# Mutating a minibinder against a PadR-family protein

The target is the transcription regulator PadR N-terminal domain-containing protein from Candidatus Izimaplasma.

Target sequence: MKQFTKQIKKGLLELVILKLLNDEDLYGYSLIQKVKEKSNNSLDIKDGTLYPILYRLEDSNMIESYWEQIDTTRSKPRKYYKITDNGKTGLNDMLDEYLEISKGINLILNSEVNNNDL

Starting binder: SERERLEEIWAELAEALKSGSLERIAFFMDKHEIFTWDDLVYLIAVFVTMGIVPPEDLGVLMQFLRENGLYEEFMEVLRRRMQ

In silico complex, binder last:
Amino acid sequence: MKQFTKQIKKGLLELVILKLLNDEDLYGYSLIQKVKEKSNNSLDIKDGTLYPILYRLEDSNMIESYWEQIDTTRSKPRKYYKITDNGKTGLNDMLDEYLEISKGINLILNSEVNNNDL
Amino acid sequence: SERERLEEIWAELAEALKSGSLERIAFFMDKHEIFTWDDLVYLIAVFVTMGIVPPEDLGVLMQFLRENGLYEEFMEVLRRRMQ
């Protein structure tokens, strides 16, 4: 992954993951697949990046987890993540912040040099 | 080579085993399209009989197998492969 891309993604993956969990409960591998699918392959994250984010979100009570209920001990277990009410509030706040910062960045990126040499 | 590919897959499983997390082991299984514990046990037996499992990883592997009730099945599969 390119260095600049890494830096941009670091702050935005929590937002993306919360948004996806607001849509449905997901387990780790399904989260990675959904990120890739919904981003049209532009975001391809690994478990080494995913799980620290999930742990931070869970530690801050923005998401919670539960094990899939299964009928036998022979099936592999799956741990689903679910957004909490606190997480829904946090998602809305993060989205507002993202939109405000994005607007400010775009004002700078689209600005022209002002002549005020007086 | 096939051996080098299997060594890389073992390294992934070993990291999951060392984490102590069933979730990380389940992630490994999903990634590699391993659907049941029986399939995982068979794969582990393949790694062992091919000499891919480093000696230092045997402890964490055996602990995992015992904690999840897989040790006897593993030993049976291993015995069959060594014949």

All structures and binding outcomes here are computed predictions, not measurements.

## The binder's central loop and third helix

Q: Do F35E and E73D together leave the starting design's binding intact?

A: No, they are predicted to impair it. The binder's loop residue F35 only grazes target K76, whereas E35 lies against target K10 in a different pose. In binder helix 5, E73 forms a salt bridge with target R74, but D73 has no steady partner. Either mutation could be responsible, and the starting design remains the current lead.

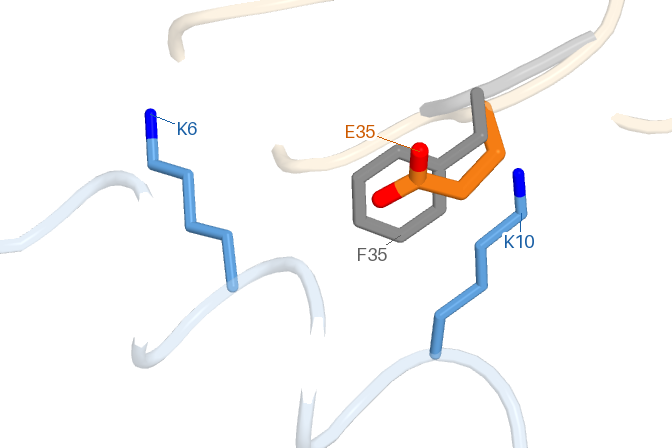
F35E near target K6 and K10, with the old binder laid onto the new pose, the old side chain gray, the new one orange and target residues blue. Dashes in these pictures mark polar contacts in a single prediction; the text follows the consensus of the predictions, so the two can differ.

Q: How does F35E paired with L40F alter the interaction?

A: The modelled interaction is diminished. The binder again docks differently, with E35 now against target K6. Position 40, in binder helix 3, has no steady target contact as leucine or phenylalanine. Both weaker mutants share F35E, which makes it a suspect, though neither isolates it.

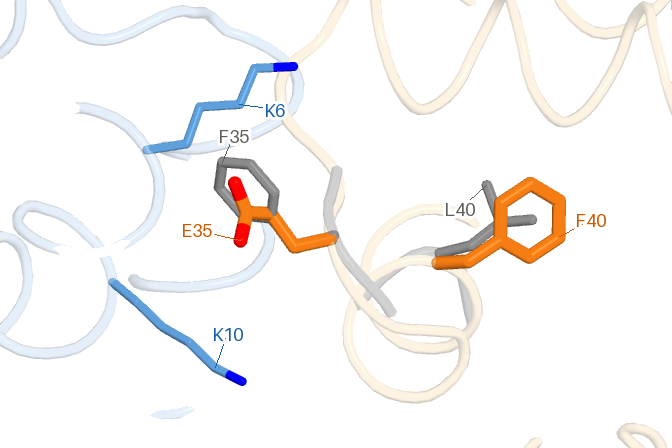
The F35E and L40F mutant near target K6 and K10, with the old binder laid onto the new pose.

Q: Judge the mutant with Y42D and E73D: does binding drop?

A: No, predicted binding holds about steady. Binder position 42, in helix 3, stays out of steady contact, and D73 keeps the salt bridge to target R74. The shorter acid can evidently reach that arginine. With no gain, the current lead stays.

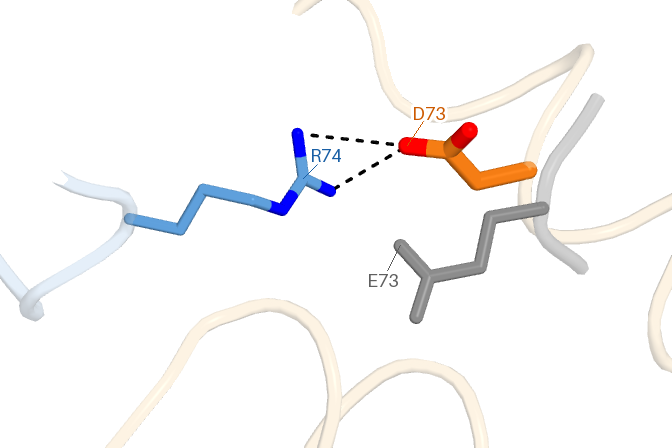
E73D beside target R74.

## The binder's second helix and its surroundings

Q: What happens to binding when the binder carries L22W and G69K?

A: It probably deteriorates sharply, and no reliable complex emerges. In the current lead, L22 in helix 2 brushes target W67, and loop residue G69 brushes target R74. A bulky tryptophan might crowd the first site, or lysine might be unwelcome near arginine, but this pair cannot separate those explanations.

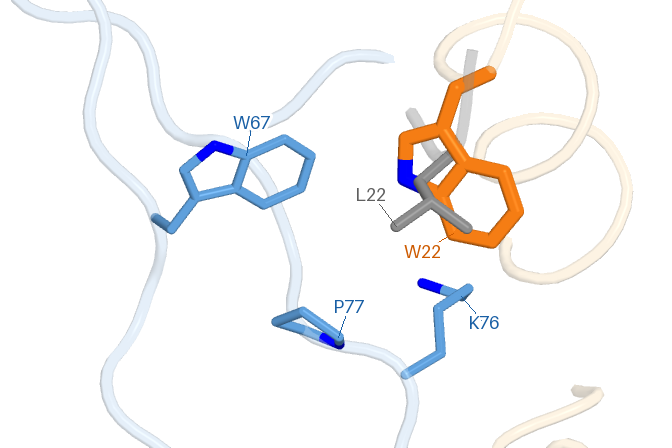
L22W with target W67, K76 and P77.

Q: Do E23D, M29Q and K31F leave binding intact?

A: No, predicted binding is severely impaired, with no trustworthy placement of the binder. All three sit in helix 2. Binder E23 lies against target Y51, K79 and Y81 and hydrogen-bonds to Y81, while M29 rests on target K76 and K31 on target Y29. Shorter reach at 23, added polarity at 29 or a rigid ring at 31 could each disturb this face.

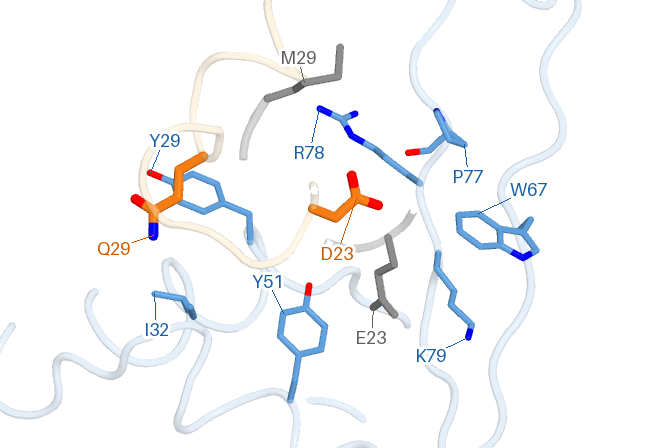
E23D and M29Q laid onto the earlier pose, with target Y29, I32, Y51, W67, P77, R78 and K79.

Q: How do F27I and I34M alter the interaction?

A: The computed interaction is greatly diminished, and the docking becomes uncertain. Binder F27, in helix 2, nestles among target G28, Y29, I32, D47 and Y51. Loop residue I34 hydrogen-bonds to target K76 through its backbone, which methionine could also do. Losing the broad aromatic ring is therefore the likelier cause, since a smaller, branched isoleucine may fill that patch poorly.

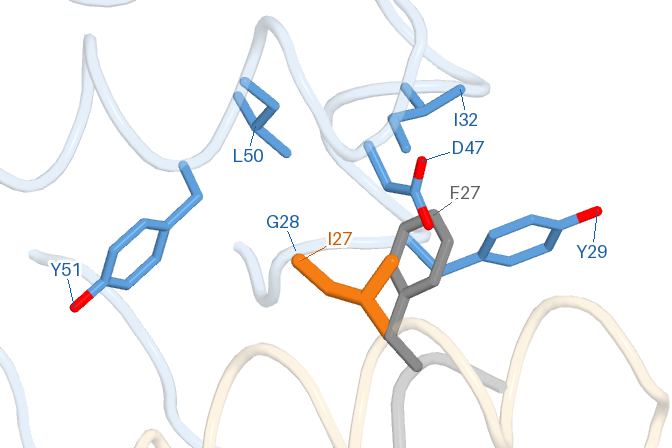
F27I among target G28, Y29, I32, D47, L50 and Y51.

## Contacts along the target's loop and strands

Q: Judge the mutant with G69I, L70M and E73Q: does binding drop?

A: No, it holds roughly level in the prediction. Binder G69 and its helix 5 neighbor L70 only skim target R74, and their replacements make no steady contact. Q73 exchanges the salt bridge with R74 for a hydrogen bond, suggesting that a neutral polar partner can serve. The current lead is unchanged.

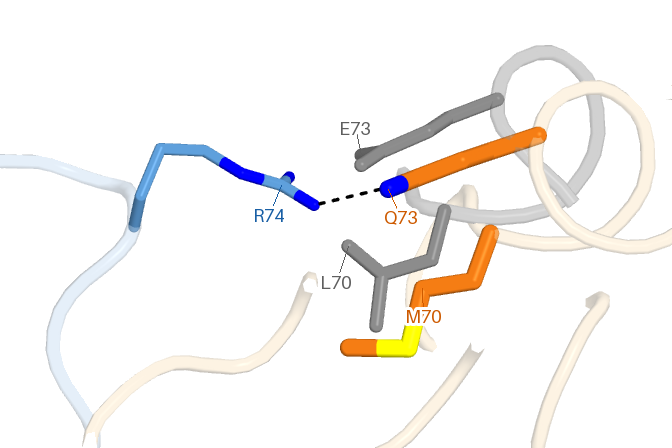
E73Q and L70M near target R74.

Q: What happens to binding when the binder carries D30S and F35M?

A: It probably stays about level, though in a different pose. Binder D30, in helix 2, lies against target Y29 and K76 and forms salt bridges with K76 and R78. S30 merely grazes target K6, while M35 settles against target K6 and K10. Because the binder has moved, this does not show that D30 is dispensable in the original pose. Neither mutation is kept.

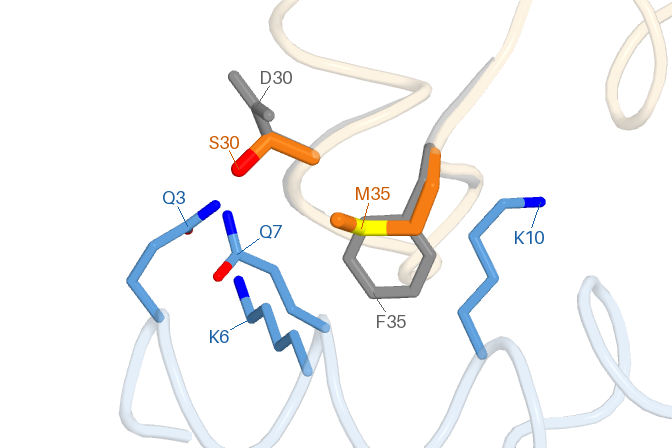
D30S and F35M near target Q3, K6, Q7 and K10, with the old binder laid onto the new pose.

Q: Do L22I, E23L and I34V leave binding intact?

A: No, the model indicates that they impair it. Binder L23 rests against target Y51, W67 and K79, but its hydrocarbon side chain cannot make glutamate's hydrogen bond to Y81, a plausible cost. I22 brushes target P77 instead of W67, and V34 preserves the backbone bond to target K76. Elsewhere, binder A26 gains contact with P77, while binder W37 loses its hydrogen bond to the backbone of target S75.

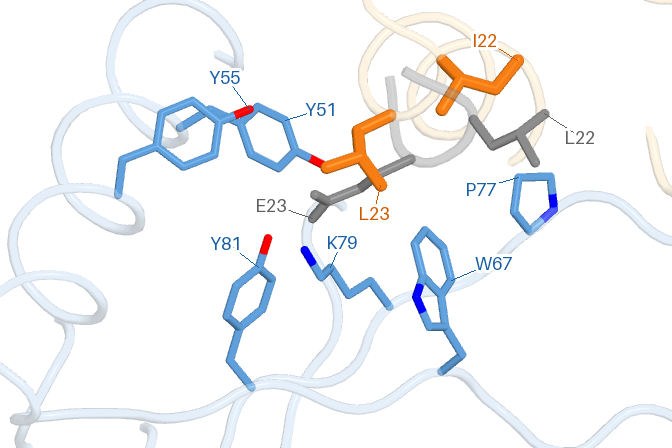
E23L and L22I with target Y51, Y55, W67, P77, K79 and Y81.

Q: How do F35D and D38E alter the interaction?

A: They leave its predicted strength essentially unaltered, but change the pose. Binder D35 forms a salt bridge with target K6, while helix 3 position 38 loses its bridge to target R74. The new pairing may offset the lost one, so an acid at 35 is not always costly. The starting design is still the current lead.

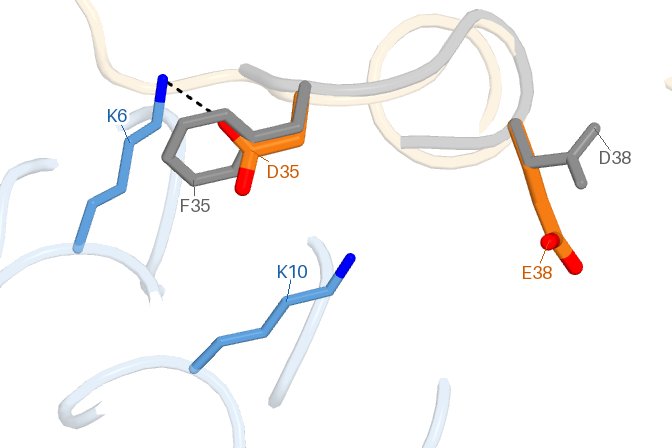
The F35D and D38E mutant near target K6 and K10, with the old binder laid onto the new pose.

## Positions around the rim

Q: Judge the mutant with S21R and N68Q: does binding drop?

A: No, predicted binding climbs steeply. Binder S21, in the loop before helix 2, has no steady target contact, but R21 lies against target Y55. Arginine's long chain and flat, charged tip suit an aromatic ring. Nearby, binder L22 now presses on target W67 and P77, and binder E23 leaves target Y81 to hydrogen-bond with Y55.

Position 68, in helix 4, makes no steady contact either way, so S21R is the likelier contributor, although it is not tested alone. Both mutations enter the current lead.

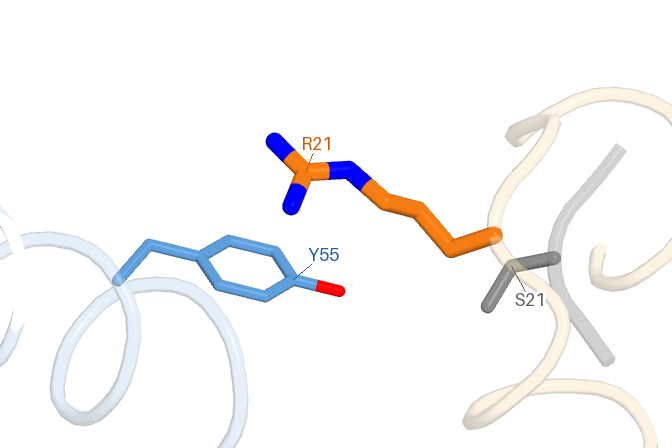
S21R beside target Y55.

Q: What happens to binding when the binder also carries A26T, L40F and V77A?

A: It probably improves. In helix 2, binder A26 touches target P77, whereas the larger T26 lies against target K76. Binder W37 also gains contact with K76, and E23 with target W67. In exchange, binder L22 leaves P77 and F35 loses a backbone hydrogen bond to K76.

Binder positions 40 and 77, the latter in helix 5, remain out of steady contact. A snugger fit around target K76 may explain the gain, but internal repacking could contribute. All three mutations join the current lead.

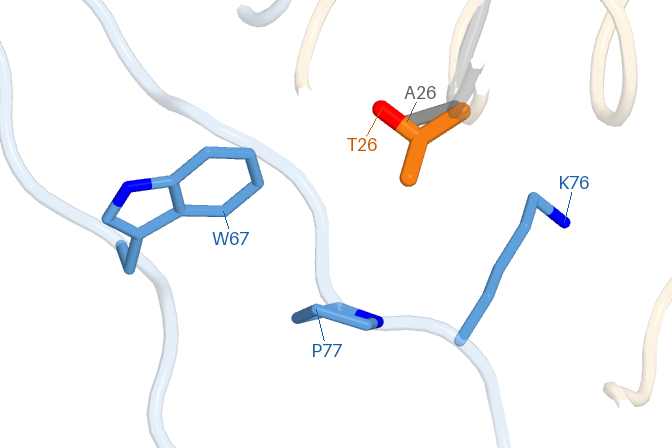
A26T with target W67, K76 and P77.

Q: Do I44L and E72D leave binding intact?

A: No, they are expected to impair it, and the pose shifts. Neither binder position 44 in helix 3 nor 72 in helix 5 has a steady target contact before or after. The contacts do not explain this loss, and both mutations are dropped.

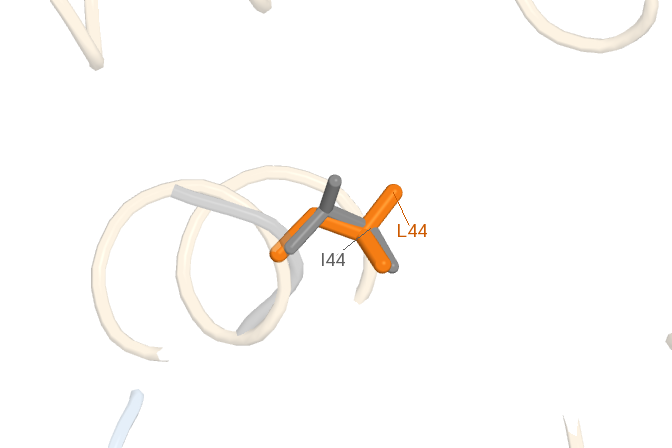
I44L, with the old binder laid onto the new pose and no target residue near enough to draw.

## The face of helix 2 and the outlying charges

Q: How do R24Y, M29Q and K31Q alter the interaction?

A: The predicted interaction is diminished and the binder docks differently. In the current lead, R24 rests on target Y51, M29 on target K76 and K31 on target Y29. Y24 and Q29 have no steady contacts, and Q31 only skims target K46. The original long, flexible side chains may cover this surface better. M29Q appears in two weaker mutants, but never alone.

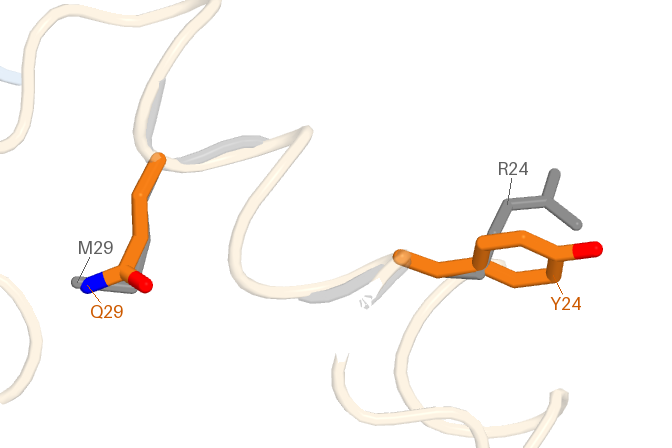
R24Y and M29Q, with the old binder laid onto the new pose and no target residue near enough to draw.

Q: Judge the mutant with L22F and E23Q: does binding drop?

A: Yes, computed binding drops sharply. Binder L22 rests on target W67, while E23 lies against target Y51, W67 and K79, hydrogen-bonds to Y55 and forms a salt bridge with K79. In the new pose, neither replacement has a steady contact. Glutamine keeps the length but removes the charge, and phenylalanine adds bulk beside W67. Either could dislodge this end of the helix.

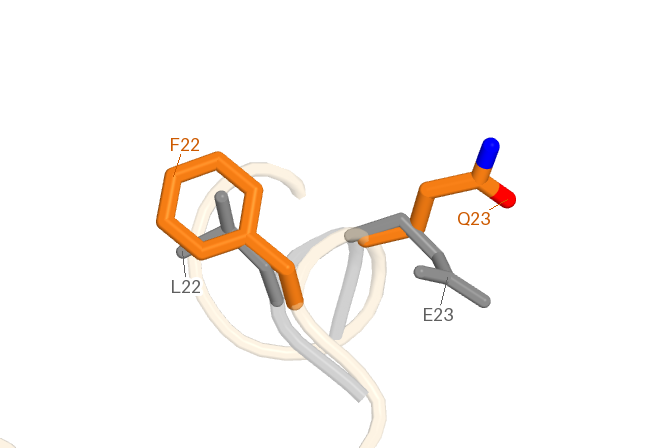
E23Q and L22F, with the old binder laid onto the new pose and no target residue near enough to draw.

Q: What happens to binding when the binder carries K18R, G69K and E73D?

A: It probably stays level. Binder positions 18, in helix 1, and 69 make no steady contact before or after, and D73 again bridges to target R74. Tolerance of G69K here points toward L22W as the cause of their earlier joint loss, although the background differs. The current lead stands.

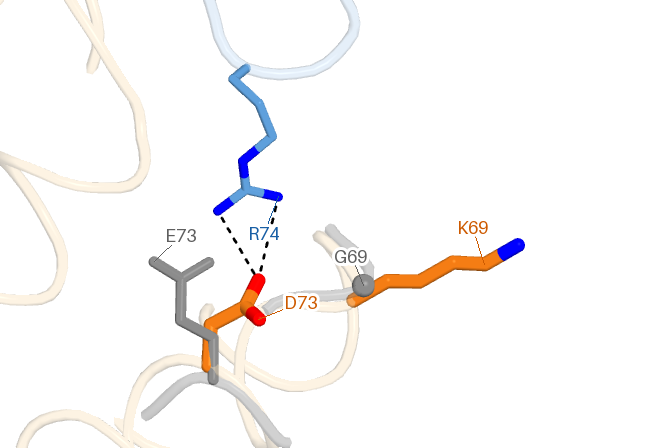
E73D and G69K near target R74.

## What this target wants from a binder

The best design carries S21R, A26T, L40F, N68Q and V77A. It has a confidently modelled interface and is predicted to bind far better than the start.

Final binder: SERERLEEIWAELAEALKSGRLERITFFMDKHEIFTWDDFVYLIAVFVTMGIVPPEDLGVLMQFLREQGLYEEFMEALRRRMQ

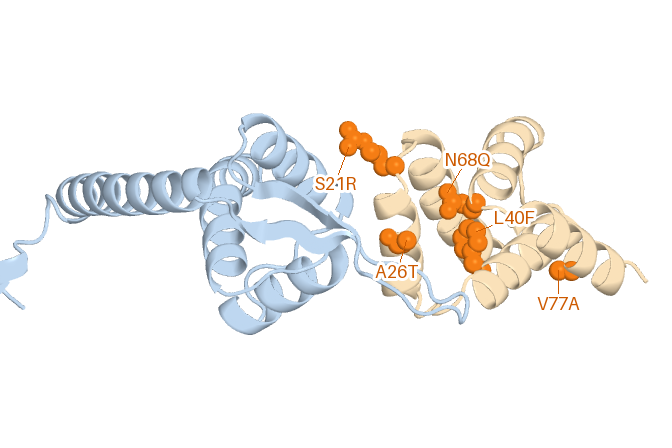
The final complex, with the target pale blue, the binder pale orange and side chains that differ from the start as orange spheres.

The predictions favor an interface carried by binder helix 2. They favor aromatic F27 in the patch around target Y29, I32 and Y51, and long, acidic E23 reaching target Y55 and K79. Beside these, R21 covers target Y55, medium-sized L22 meets target W67, and the long chains of R24 and K31 lie on target Y51 and Y29.

The target's basic loop is matched by acids and close packing. Binder D30 pairs with target K76 and R78, and binder D38 and E73 with target R74, although position 73 also accepts aspartate or glutamine. Binder T26, M29 and W37 surround K76, while the backbones of I34 and W37 hydrogen-bond to the loop.

The predictions argue against aromatic bulk at binder position 22, shortening or neutralizing E23, and removing the ring at 27. Every mutant altered at position 35 docks differently without a gain, and even conservative changes away from the target can cost predicted binding. Because the mutations all come in groups, these single-position preferences remain inferences.